Mutating a nanobody against a bacterial S4 domain

An exposed valine near the end of a helix is the most distinctive residue of this site, a small hydrophobic knob among charged and polar neighbours. It belongs to an S4 domain-containing protein from Bacilli, and the binder is a 121-residue nanobody. All structures and binding effects here are computed estimates, which only experiment could confirm.

Target sequence: MAQLERLQKRIAQAGVASRRKAEEMIVNGQVKVNGKIITKLGKKVSSDDIVYVDNKKINEEIFEYYLLNKPA

Starting nanobody: QVQLVESGGGLVQAGGSLRLSCAASGFTSSIYAMRWYRQAPGKEREWVAAIIVSDGKTYYADSVKGRFTISRDNAKNTVYLQMNSLKPEDTAVYYCNVVVRGSDGDYYQYWGQGTQVTVSA

This is the structural model for those sequences.
């Protein structure tokens, strides 16, 4: 079952940037979804969508690494 | 009220240049960014370029990078798009877009009416 969430939230949860910075990245034209540049805030994405920031695919492994290895 | 007025469109031969202007007036909130989009017949509107007001940083779509330059006149709230080395595939209606950040922290955008650019072979 695909879960929809705001694009900036997905970027922030991947550890790329804060939500506010992610909104700026979207407005700035730095974000692609499925190969297409997305500049509209309010765009929602599912788990099936592939998100790039500055042409680099955001990675679930980086997010999980930060959660498991966070300093105490 | 809020107005965005584009100008500078026209017919030009491939390899030529045009300079688009967009005059922004009536904004009471701080402008965050000024942007250009374009829409060719039968295609979706696509983002072309952005300039960020606070620091002057510029961003471009891959298809125009190196050929187009976005700039802004701070004194007049006017954004420009210098289009060089034009190709027939640049033919489109070009739209000015302004993004403000409201006092509520949300982003709001406004669109101009568009100006036609036609590039003949």
């Amino acid at each position: 079952m695909a879960q929809l969430e705001r694009l900036q939230k997905r970027i922030a949860q991947a550890g790329v940037a804060s939500r506010r910075k992610a909104e700026e990245m979207i407005v700035n034209g730095q974000v692609k979804v499925n190969g297409k540049i997305i500049t509209k805030l309010g765009k929602k994405v599912s788990s099936d969508d592939i998100v790039y920031v500055d042409n680099k695919k955001i990675n679930e492994e980086i997010f999980e690494y930060y959660l498991l290895n966070k300093p105490a | 009220q809020v107005q965005l007025v584009e100008s500078g469109g026209g017919l030009v031969q491939a390899g030529g240049s045009l300079r688009l202007s967009c005059a922004a007036s009536g904004f009471t909130s701080s402008i965050y960014a000024m942007r250009w989009y374009r829409q060719a017949p039968g295609k979706e509107r696509e983002w072309v370029a952005a300039i960020i007001v606070s620091d002057g940083k510029t961003y471009y779509a891959d298809s125009v990078k190196g050929r187009f330059t976005i700039s802004r006149d701070n004194a007049k709230n006017t954004v420009y798009l210098q289009m060089n080395s034009l190709k027939p595939e640049d033919t489109a209606v070009y739209y000015c877009n302004v993004v403000v950040r409201g006092s509520d922290g949300d982003y709001y955008q406004y669109w101009g009416q568009g100006t036609q650019v036609t590039v003949s072979a």

Numbering runs sequentially along each chain, not by an antibody scheme. The valine is the target's Val27, which shares its helix with Arg20, Glu23, Glu24 and Asn28. Nearby loops supply Gly29, Gln30, Lys36, Ile37, Thr39 and Leu41, and a strand supplies Lys32. The nanobody meets this surface with its CDR loops and part of its framework. Every mutation is in the nanobody, and each mutant is compared with the parent sequence, meaning the best design up to that point.

1. V99I lengthens a CDR3 valine that rests against the target's Val27. The mutant is predicted to associate less readily than the parent sequence. It has no reliable pose, so the contacts cannot tell us what the extra carbon does.

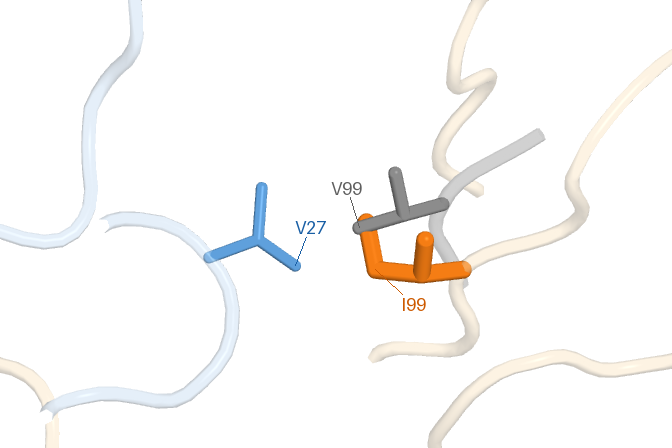
V99I beside the target's Val27, with the old side chain gray, the new one orange and target residues blue, as in all the close-ups. Each close-up shows one of several predicted models, with close polar atoms joined by dashes; only those that persist from model to model count as bonds in the text.

2. Y32R and V99P replace two nanobody residues that touch the target's Val27; Tyr32, in CDR1, also hydrogen bonds to the target's Asn28. The modelled hold on the target is far looser, and the binder's placement becomes uncertain. A charge beside the valine could be responsible, as could a proline constraining the CDR3 backbone.

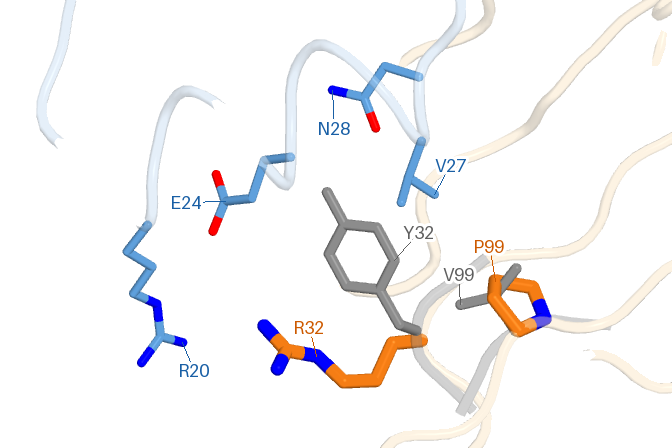
Y32R and V99P laid onto the parent's pose, with target residues Arg20, Glu24, Val27 and Asn28.

3. Y59W enlarges a CDR2 tyrosine that lies across the target's Asn28 and Gln30. This mutant shows reduced predicted binding and no dependable pose. Tryptophan is still aromatic, so I suspect this spot is particular about ring size or the hydroxyl.

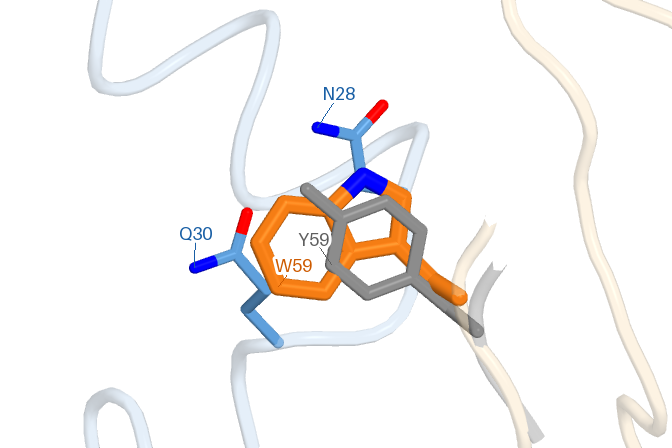
Y59W with the target's Asn28 and Gln30.

4. I52H puts an imidazole in place of the CDR2 isoleucine that leans on the target's Asn28. The computed effect on binding is a large reduction. There is no trustworthy pose to inspect, but a flat, polar ring may fit poorly where a compact aliphatic side chain sits.

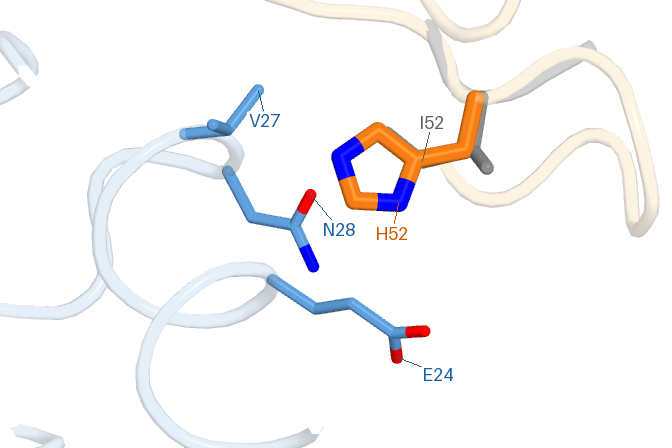
I52H overlaid on the parent's pose, near the target's Glu24, Val27 and Asn28.

5. Y107R changes the CDR3 tyrosine that covers the target's Glu23 and Leu41. It seems to hurt predicted binding badly, and the complex has no well-defined arrangement. Arginine could in principle pair with the glutamate, but the broad face of an aromatic ring probably counts for more here.

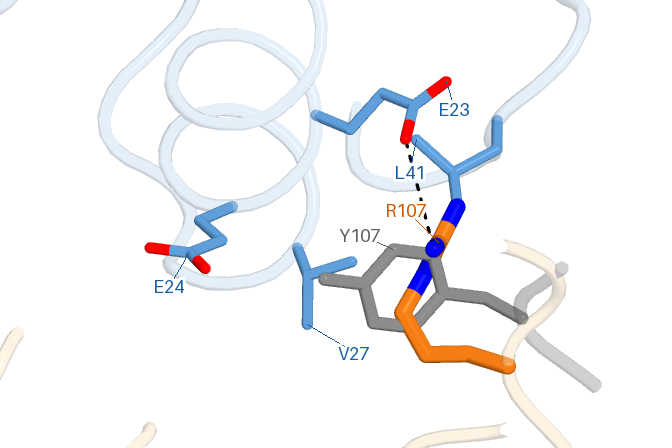
Y107R among the target's Glu23, Glu24, Val27 and Leu41.

6. R35L and R101Y remove two nanobody arginines. Arg35, in CDR1, hydrogen bonds to the target backbone at Val27 and Thr39, while Arg101, in CDR3, sits near the like charge of the target's Arg20. The mutant is expected to associate far less readily, and no convincing pose emerges. Leucine cannot make those backbone hydrogen bonds, a plausible cost, although the tyrosine may share the blame.

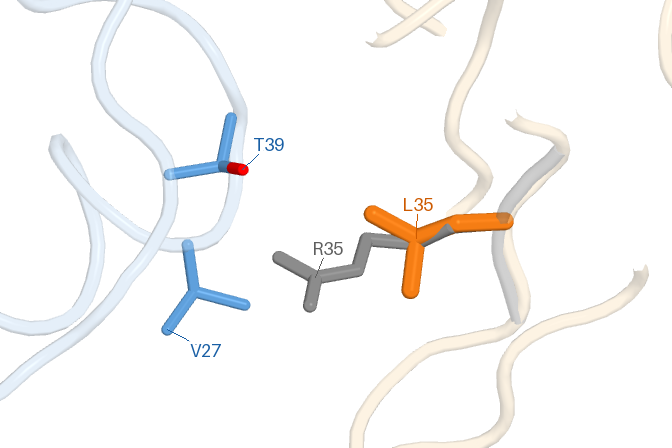
R35L superposed on the parent's pose, with the target's Val27 and Thr39.

7. Y59Q takes the ring off the target's Asn28 and Gln30, and R101E reverses the nanobody charge next to the target's Arg20. The binder is predicted to hold on much more loosely, with no settled orientation. The reversal looks sensible on paper, but any benefit may be swamped by the loss of the tyrosine's packing.

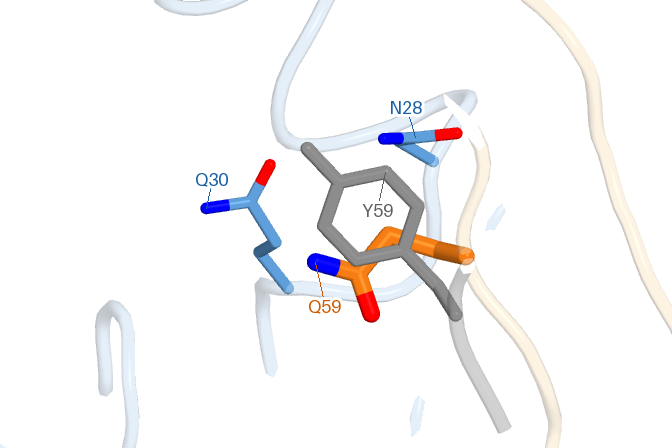
Y59Q next to the target's Asn28 and Gln30.

8. Q109E adds a negative charge at a CDR3 position that has no lasting contact with the target. The mutant shows improved predicted binding and becomes the parent sequence. Glu109 makes no steady contact either, but the nanobody's Arg101 now forms a salt bridge with the target's Glu24. The effect is presumably indirect, perhaps through the conformation or overall charge of CDR3.

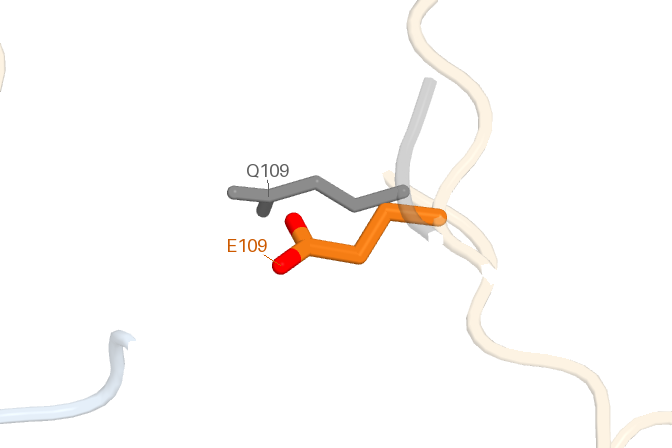
Q109E, with no target residue close enough to draw.

9. V99I returns, now alongside Glu109, again replacing the valine that touches the target's Val27. The computed effect is neutral, and the parent sequence stays. Ile99 keeps the Val27 contact; the nanobody's Arg35 gains a hydrogen bond to the Thr39 backbone, while Arg101 loses its bridge to Glu24. The cost of isoleucine apparently depends on the background, and in neither does it add anything.

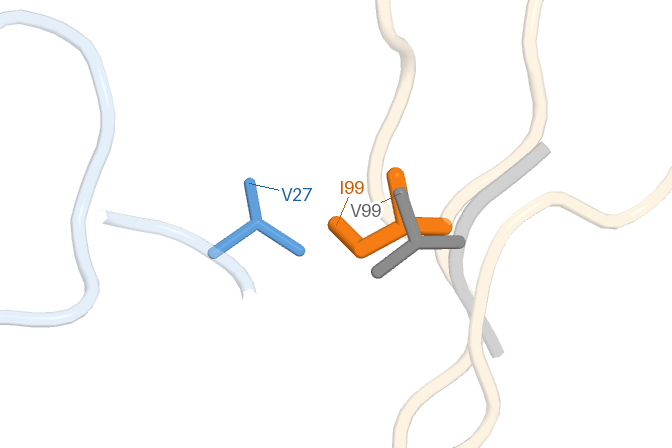
V99I in the Glu109 background, facing the target's Val27.

10. Y32L replaces a tyrosine that in this parent lies against the target's Glu24, Val27 and Asn28 and hydrogen bonds to Asn28. It appears very damaging to predicted binding. Leu32 reaches only Val27, and the salt bridge from the framework's Asp62 to the target's Lys32 disappears. New contacts from Arg35 to the Thr39 backbone and from Tyr107 to Glu23 do not compensate. Hydrophobicity alone seems insufficient without the tyrosine's reach and hydroxyl.

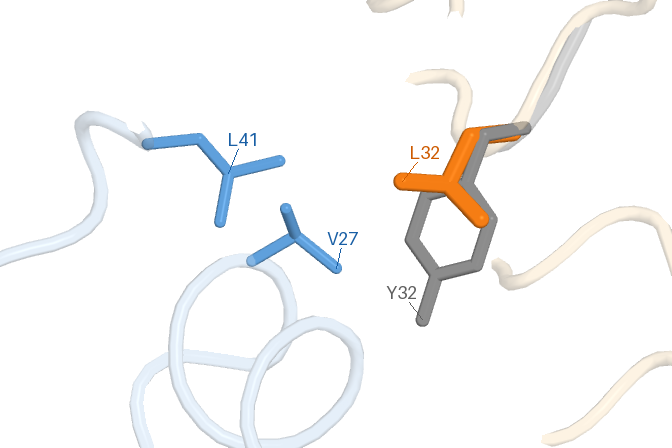
Y32L with the parent laid onto the new pose, showing the target's Val27 and Leu41.

11. R35K shortens the side chain that hydrogen bonds to the target's Val27 backbone, and Y59E puts an acid where tyrosine covers Asn28 and Gln30. The mutant is predicted to associate far less readily and cannot be placed with confidence. Lysine keeps the charge but lacks arginine's forked hydrogen-bonding group, and glutamate lacks a ring; either loss could matter.

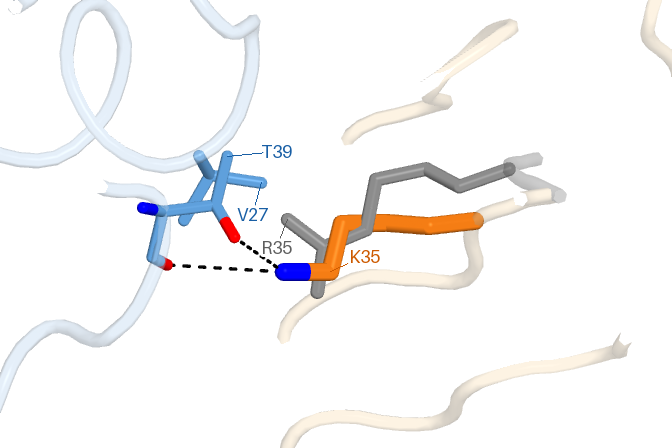
R35K near the target's Val27 and Thr39.

12. Y59Q and Y107N exchange two tyrosines for amides. Tyr59 lies on the target's Asn28 and Gln30, and Tyr107 now touches Leu41 and hydrogen bonds to Glu24. The modelled grip is looser than the parent's. The pose shifts, with Gln59 keeping only Asn28 and Asn107 only Leu41. The Tyr32–Asn28 hydrogen bond, Asp62–Lys32 bridge and Val99–Val27 contact all go. The nanobody's Arg35 gains the Thr39 backbone and Ile52 meets Glu24, but Asp55 also approaches that acid. The two rings may together help keep the binder in register.

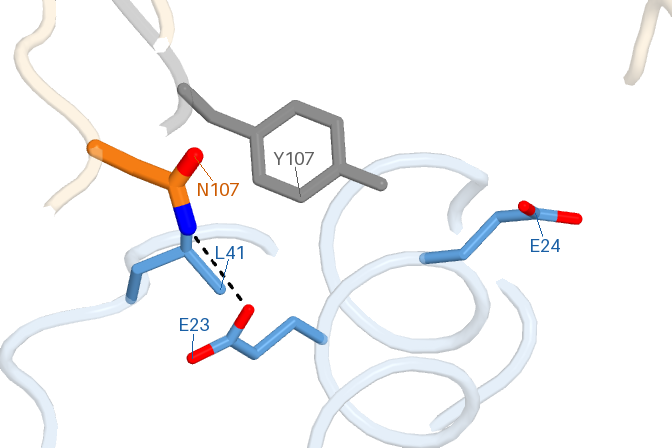
Y107N with the target's Glu23, Glu24 and Leu41.

13. S30G trims a CDR1 serine with no steady target contact, and Y107W enlarges the ring that touches the target's Leu41 and hydrogen bonds to Glu24. Predicted binding improves, and both mutations join the parent sequence. Gly30 stays out of contact, whereas Trp107 spreads over Glu23, Glu24, Val27 and Leu41 and hydrogen bonds to Glu23. An indole suits this mixed surface, offering a wide nonpolar face and an NH donor. That is the likelier explanation, though an effect of glycine on CDR1 cannot be excluded.

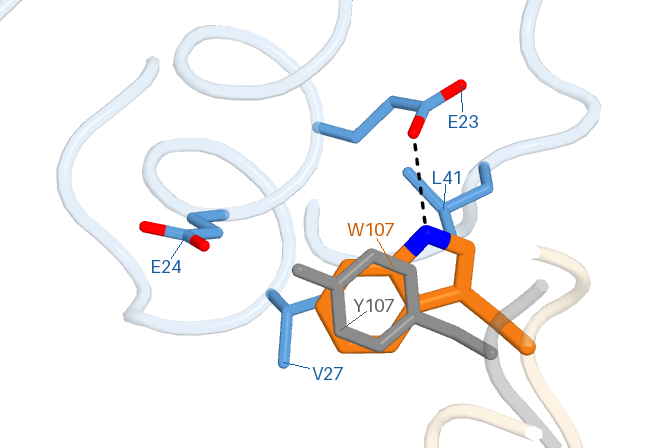
Y107W and the target's Glu23, Glu24, Val27 and Leu41.

14. R35S shrinks the hydrogen-bond donor to the target's Val27 backbone, and I52Y enlarges the residue against Asn28. The computed effect is a severe reduction in binding, with no credible pose. Serine is probably too short to reach, and tyrosine, like histidine earlier, may fit badly at position 52, but the two cannot be separated.

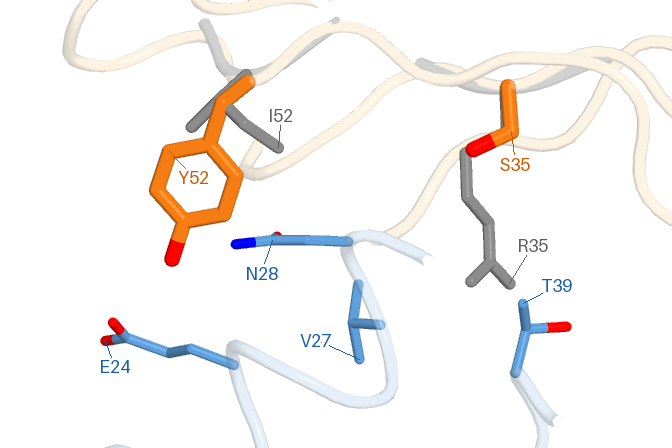
I52Y and R35S laid onto the parent's pose, with the target's Glu24, Val27, Asn28 and Thr39.

15. Y32N puts a small amide in place of the ring that contacts the target's Glu24 and Val27 and hydrogen bonds to Asn28. It seems to weaken predicted binding greatly, leaving the pose unresolved. Asparagine can hydrogen bond but is much shorter. Taken with the leucine result, this suggests that the position needs a large packing surface and a polar tip together.

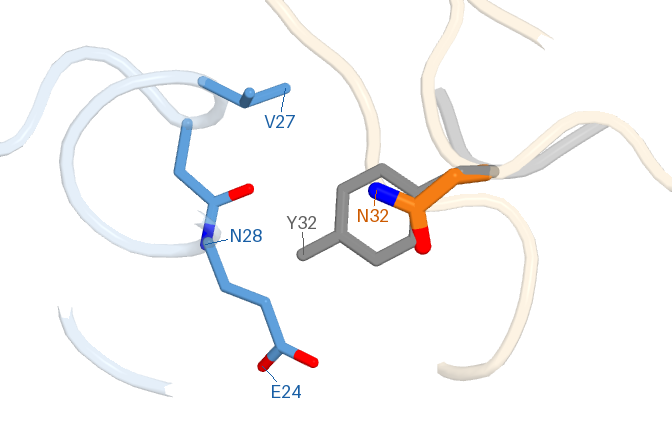
Y32N overlaid on the parent's pose, beside the target's Glu24, Val27 and Asn28.

16. R101E reverses an arginine that in this parent presses against the target's Arg20, and W107L replaces the indole spanning Glu23, Glu24, Val27 and Leu41. The mutant is predicted to associate far less readily. Glu101 does form a salt bridge with Arg20, and the nanobody's Gly105 and Arg35 gain contacts too. However, Leu107 touches only Arg20, Glu23 and Glu24, giving up Val27, Leu41 and the Glu23 hydrogen bond, and the Asp62–Lys32 bridge breaks. The lost ring probably outweighs the new charge pair, although R101E is never tested alone.

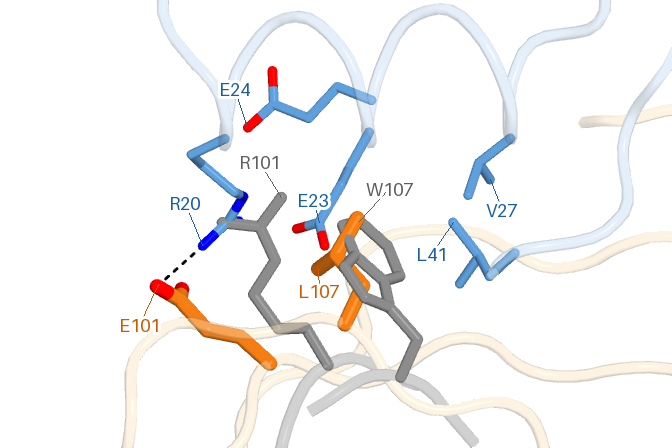
W107L and R101E with the target's Arg20, Glu23, Glu24, Val27 and Leu41.

The best design overall is mutant 13, which carries S30G, Y107W and Q109E. It is predicted to bind far better than the starting nanobody, and its interface is modelled with moderate confidence.

Final nanobody: QVQLVESGGGLVQAGGSLRLSCAASGFTSGIYAMRWYRQAPGKEREWVAAIIVSDGKTYYADSVKGRFTISRDNAKNTVYLQMNSLKPEDTAVYYCNVVVRGSDGDWYEYWGQGTQVTVSA

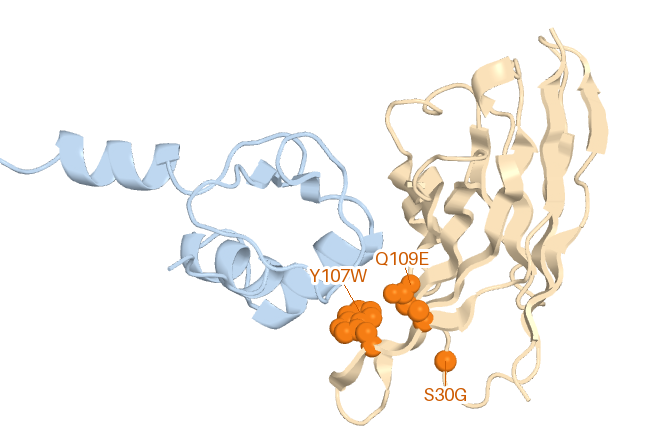
The whole final complex, with the target pale blue, the nanobody pale orange and the side chains that differ from the start as orange spheres.

The predictions favor a binder that surrounds the target's Val27 and Asn28 with closely fitted side chains. On the nanobody, that means tyrosine at 32 to pack and hydrogen bond, valine at 99, a compact hydrophobe such as isoleucine at 52, and tyrosine at 59 across Asn28 and Gln30. Position 107 does best with a large aromatic reaching from Glu23 to Leu41, the tryptophan appearing together with Gly30. Arg35 looks worth keeping for its hydrogen bond to the target backbone, though it is only ever changed in pairs. Glutamate is favored at 109 despite making no steady contact.

The framework completes the modelled interface with residues that are never mutated: Trp47 on the target's Gly29, Ile37 and Thr39, Tyr37 hydrogen bonded to Thr39, and Glu44 and Asp62 paired with Lys36 and Lys32 respectively. The predictions argue against rings at 52, a bulkier ring at 59, and trading the aromatics at 32, 59 or 107 for smaller or charged side chains, even when a new salt bridge elsewhere comes with the trade.